# Designing a minibinder against a bacterial PAS fold-containing protein

The surface covered by the starting binder combines helices, strands and loops of a bacterial PAS fold-containing protein, mixing hydrophobic side chains with polar and charged ones. Every structure and binding outcome here is predicted, not measured.

Target: MSNDSIVRYRIDAEDNISFVDEGWFRFAEENDGTELMRPELLGQSLWDSITDPETCQIYQKIVSRVRQGKLARFNLRCDGPENRRWLEMKISAAPDGSVEFESRTIRVEDREPMALLSRKVPRSTDLLRICAWCNRMDVGFGFNDWIEVEDATQRLQLFELERLPQLTHGICEDCLESMTDTMDEMDA

Starting binder, 87 residues: GRLSLEELMEFIRRRLKRKPELELKIRSRPRPEDGELEFAVEFIFNYDEPRFVFFPPFPFPSPRSAFYHVFTEEELEEFLRLYEELQ

Each mutant is built on, and compared with, the best design so far, called the incumbent. Residues belong to the binder unless labelled as the target's.

## R29Q, F54L, F55Y

Strand residue R29 touches target F143. In a loop, F54 meets target L167 and F55 meets target F27 and N31. This mutant is predicted to grip about as tightly as the start, which remains the incumbent. Q29 keeps its partner, L54 moves to target Y9, I17, L41 and L46, and Y55 reaches target I50, T55 and H169. New contacts need not mean a gain.

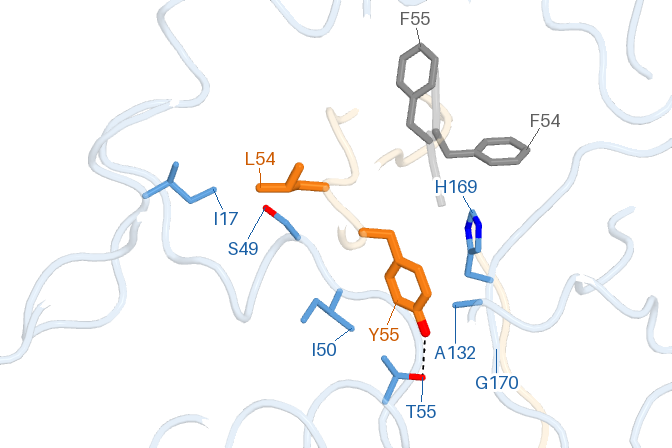
F54L and F55Y near target I17, S49, I50 and H169, with old side chains gray, new ones orange and target residues blue. Here and below, any dashes link polar atoms that lie close in one sampled model; some don't hold up in repeat predictions, and the text doesn't count them.

## R18L, F52P, F60Y

Helix residue R18 grazes target D48; on the strands, F52 has no steady partner and F60 touches target L36. With these mutations in place, the binder is predicted to outperform the incumbent, and all three carry forward. L18 rests against target D48, P52 against target L41 and Y60 against target R119, while R14 gains a salt bridge to target D48. Proline may steady the approach to the loop, though no mutation is isolated.

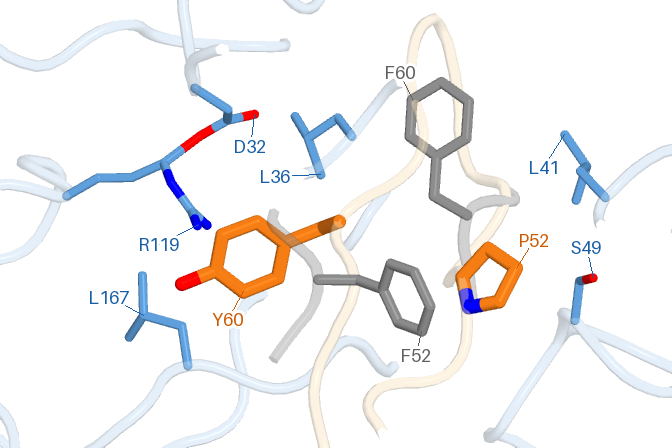
F52P and F60Y near target L36, L41, S49 and R119.

## L18A, R27K, F67S

L18 touches target D48, strand residue R27 hydrogen-bonds to the target F141 backbone, and strand residue F67 covers target P53. Predicted binding after these mutations is far weaker. K27 keeps the bond, but A18 loses contact and R14 loses its salt bridge. S67 still reaches target P53, probably burying less of it.

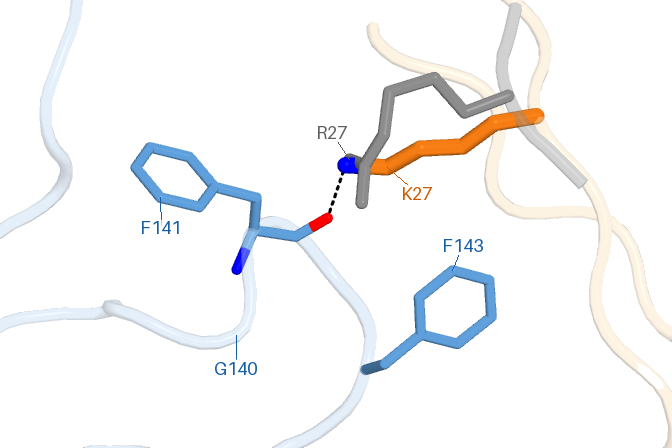
R27K beside target G140, F141 and F143.

## F39Y, A40E, P52H

On the second strand, F39 skims target F143 and A40 sits against it; P52 touches target L41. I read the prediction as a loss for binding. H52 switches to target T51, while R27 and E38 lose target F143. Glutamate at 40 may be too large and polar beside that ring.

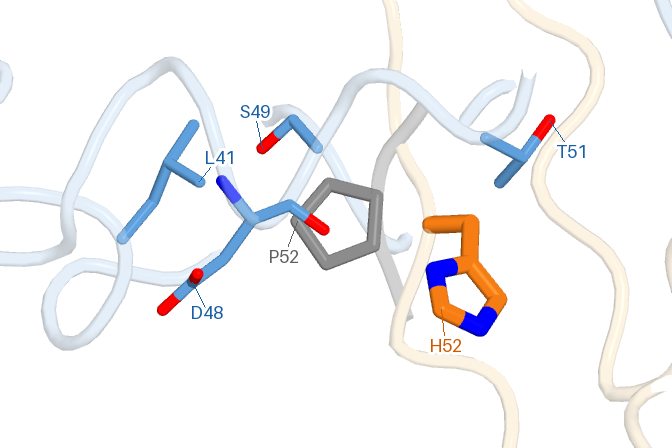
P52H near target L41, S49 and T51.

## L3E, R27Q, P52R

L3, near the N-terminus, touches target P53 and E54, R27 holds target F141 and F143, and P52 meets target L41. This form is predicted to grip far less tightly. The binder shifts, and none of the new residues finds a steady partner. Glutamate at 3 plausibly clashes with the charge of target E54.

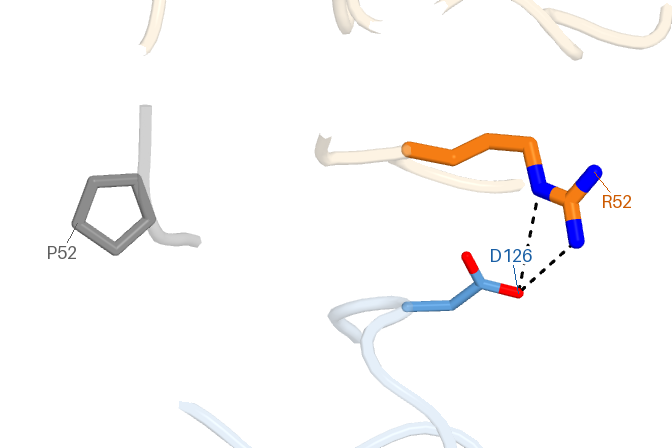
P52R with target D126.

## R14S, F55I, F67Y

Helix residue R14 bonds to target S45 and D48, F55 now touches target I50, and F67 covers target P53. With these mutations, the modelled binder falls far below the incumbent. S14 loses contact, I55 makes only glancing ones, and Y67 adds target E54. F11 also leaves target T51, D52 and C56, so the helix may be poorly seated.

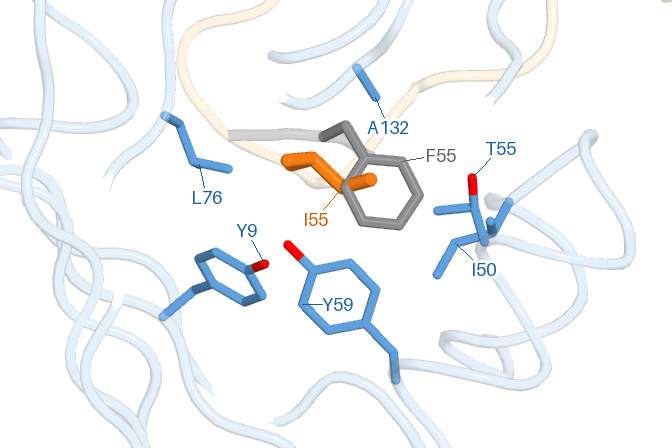
F55I near target Y9, I50, T55 and A132.

## F54L, F55D, P61F

F54 now lies among target Y9, I17, W24, L41 and L46, F55 touches target I50, and strand residue P61 meets target L36. Predicted binding is stronger, and this mutant becomes the incumbent. L54 keeps much of the hydrophobic patch, while F61 only brushes target E40. D55 hydrogen-bonds to target T51 and the backbone of target T51 and D52. Since F54L appeared earlier without a gain, aspartate's bonds are the likeliest explanation, though not an isolated one.

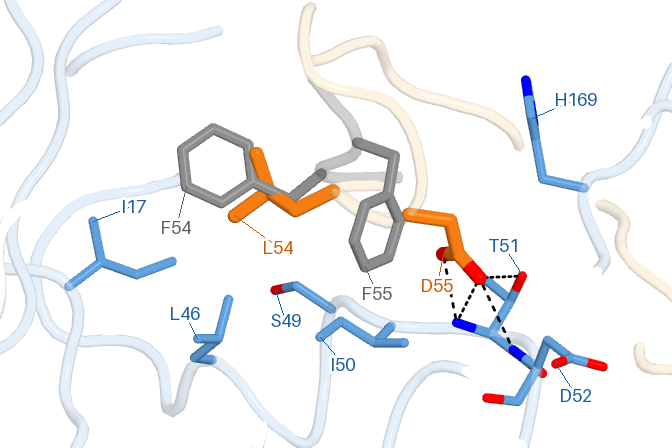
F54L and F55D near target I17, L46, T51 and D52.

## F39A, R51L, P59R

F39 skims target F143, strand residue R51 hydrogen-bonds to target Q44 and the D48 backbone, and loop residue P59 touches target W24. To my eye, the prediction is a large loss. L51 cannot make those side-chain bonds. R59 bonds to the target D79 backbone but lies near target R85, where like charges probably repel.

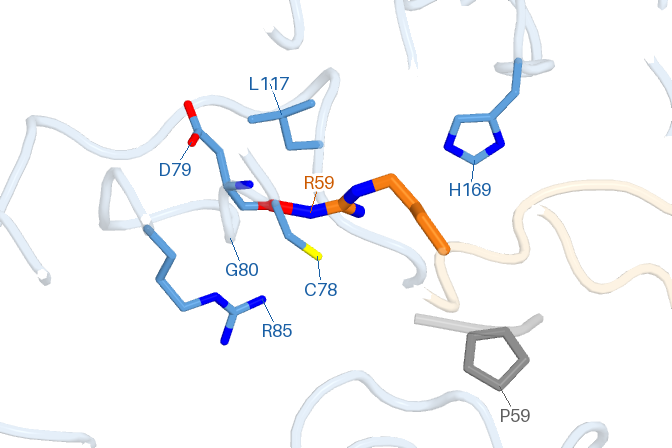
P59R near target C78, D79 and R85.

## R14E, R15E, K25R

R14 pairs with target D48, helix neighbor R15 hydrogen-bonds to the backbone of target D48 and I50, and strand residue K25 has no steady partner. This form is expected to grip far less tightly. The helix loses those bonds, and R25 stays unengaged. Glutamates likely suit neither an aspartate nor backbone carbonyls.

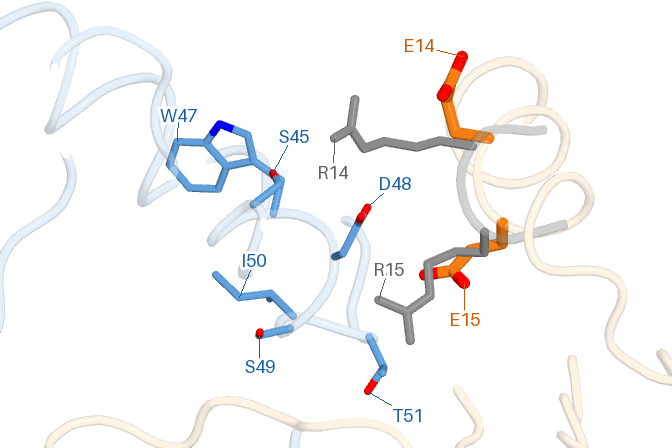
R14E and R15E near target S45, D48 and I50.

## R29Y, P52D, R64Q

R29 touches target F143, P52 nestles against target L41, Q44 and S49, and strand residue R64 holds target T125 and L127. With these mutations, the binder is predicted to underperform the incumbent badly. Y29 keeps its contact, D52 sits loosely, and Q64 turns to target Q166. Weakening two separate anchors may explain the drop.

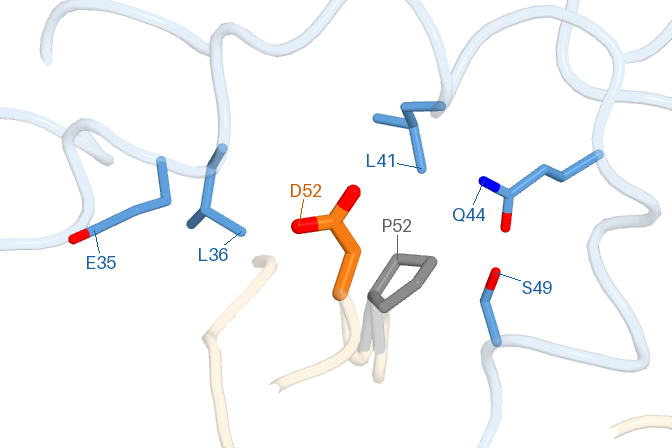
P52D near target L41, Q44 and S49.

## R2E, F11M, F61M

R2, near the N-terminus, grazes target E54, F11 covers target D52, P53 and C56, and F61 brushes target E40. Computed binding is far weaker. E2 stays near acidic target E54, M11 loses target D52, and M61 meets target R38. A flexible methionine may cover the patch around target P53 less well than a ring.

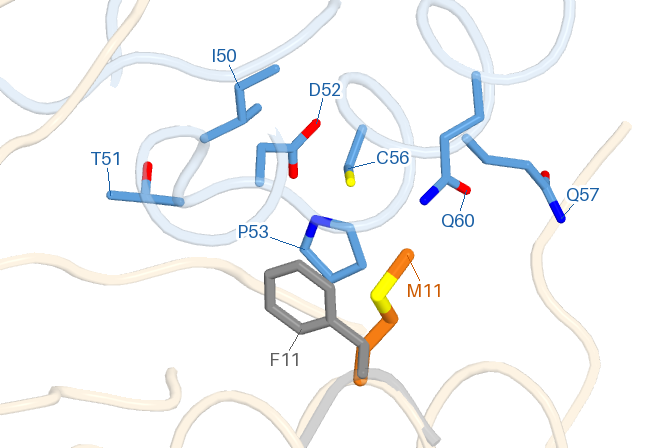
F11M near target D52, P53 and C56.

## L3F, R29E, F61Y

L3 touches target P53, E54 and Q57, R29 touches target F143, and F61 brushes target E40. I count this as a predicted loss. F3 and E29 keep the same partners, and Y61 reaches target R38 and P39. D55 now lies near like-charged target D52, but the contacts give no clear cause.

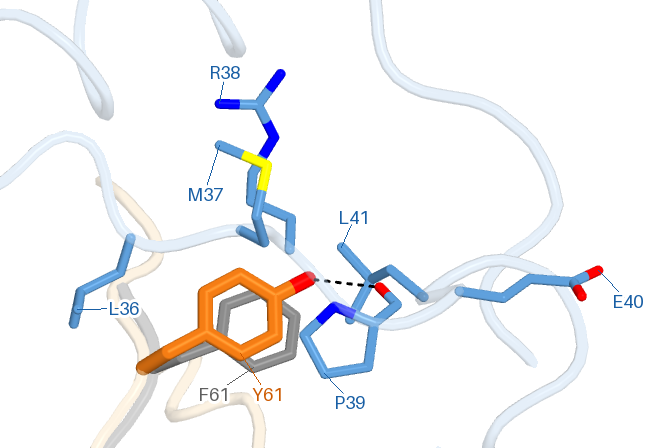
F61Y near target R38, P39 and E40.

## R2N, R14N, R27I

R2 grazes target E54, R14 bonds to target S45 and D48, and R27 holds target F141 and F143. This form is predicted to grip about as tightly, so the incumbent stays. N14 loses its bonds, and I27 keeps only target F143. These arginines seem dispensable, so earlier losses involving them may owe more to the replacements or accompanying mutations.

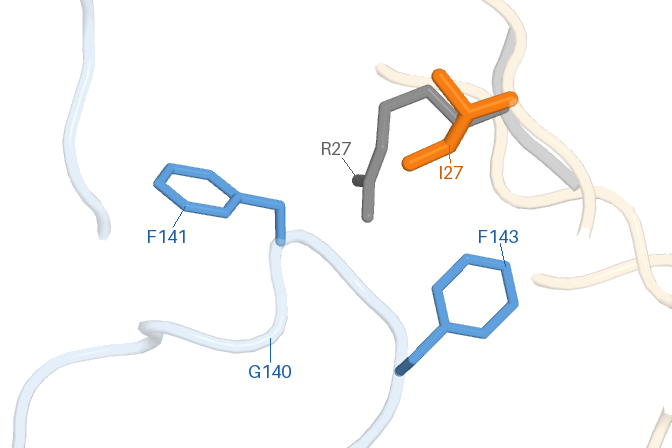
R27I beside target F141 and F143.

## E38D, F39L, D55L

Strand residue E38 touches target F143, F39 skims it, and D55 bonds to target T51 and D52. With these mutations, the modelled binder trails the incumbent by far. D38 keeps its contact, but L39 and L55 have no steady partners. Leucine resembles aspartate in shape but lacks its hydrogen-bond acceptors, a likely cost.

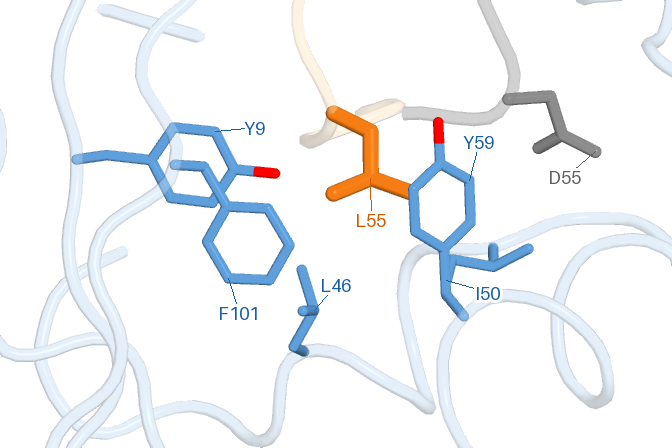
D55L near target Y9, L46 and I50.

## F11L, F61Q, Y68V

F11 covers target D52, P53 and C56, F61 brushes target E40, and strand residue Y68 lies against target R129, F141 and G142. Predicted binding is far weaker. The binder repositions: L11 keeps only target P53, V68 loses target F141, and Q61 meets target H169. Smaller side chains probably leave both patches underfilled.

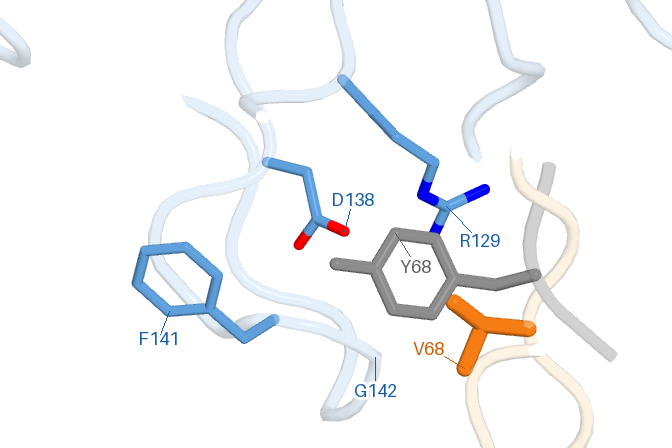
Y68V near target R129, F141 and G142.

## R15A, R27Y, D55W

R15 bonds to the backbone of target D48 and I50, R27 to that of target F141, and D55 to that of target T51 and D52. As I see it, this is a large predicted loss. All these bonds disappear. W55 reaches target T55, A132, W133 and H169, but the added bulk apparently cannot compensate.

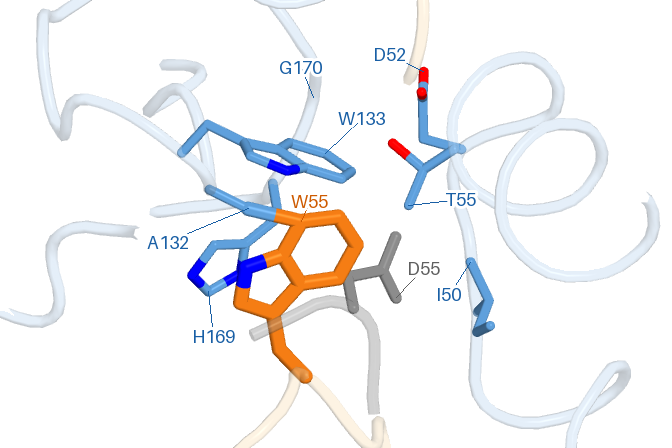
D55W near target T55, A132, W133 and H169.

## P52G, P59L, Y60H

P52 touches target L41, Q44 and S49, P59 meets target W24, and Y60 now hydrogen-bonds to target H169. This form is predicted to grip less tightly. L59 adds target I17 and L41, but G52 and H60 make only faint contact. Removing two prolines may also loosen this segment.

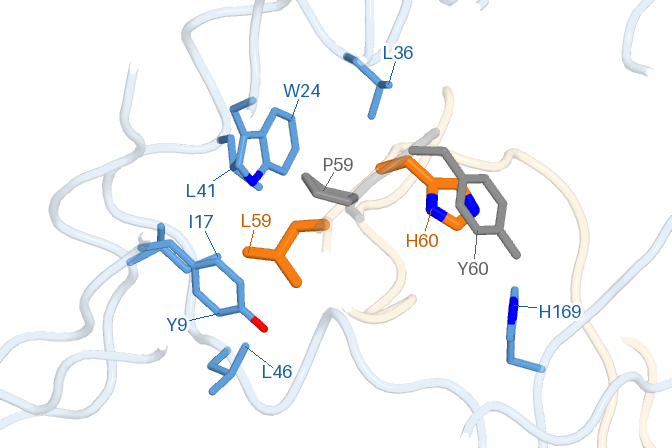
P59L and Y60H near target I17, W24, L41 and H169.

## What this target wants

The best design carries R18L, F52P, F54L, F55D, F60Y and P61F, and is predicted to bind far better than the start.

Final binder: GRLSLEELMEFIRRRLKLKPELELKIRSRPRPEDGELEFAVEFIFNYDEPRPVLDPPFPYFSPRSAFYHVFTEEELEEFLRLYEELQ

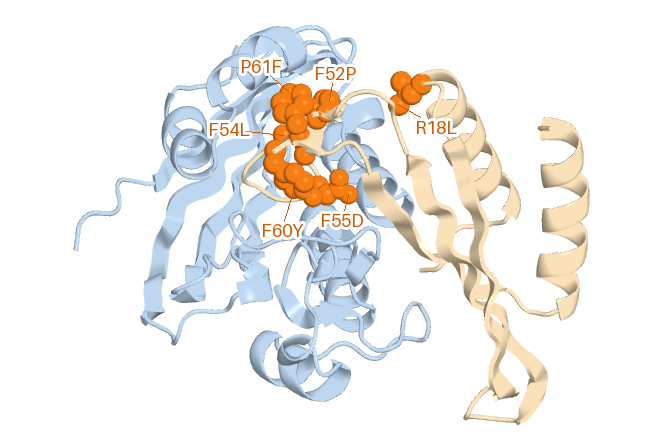
The final complex, with the target pale blue, the binder pale orange and side chains changed from the start as orange spheres.

Because mutations came in groups, each preference is an inference. The predictions favor a central segment with proline at 52, a hydrophobic residue at 54 against target Y9, I17 and L46, and aspartate at 55 bonding to target T51 and D52. P57 and F58, never varied, cover target C78 and L87, while Y60 meets target H169.

Around this core, they favor phenylalanines at 11 and 67 over target P53, arginines at 15 and 51 bonding to the target backbone, and tyrosine at 68 against target F141. R2, R14 and R27 appear replaceable, though not by just any residue.

The predictions argue against acidic residues facing target D48 or E54, arginine at 59 near target R85, a large charged residue at 40, and trading D55's hydrogen bonds for hydrophobic bulk.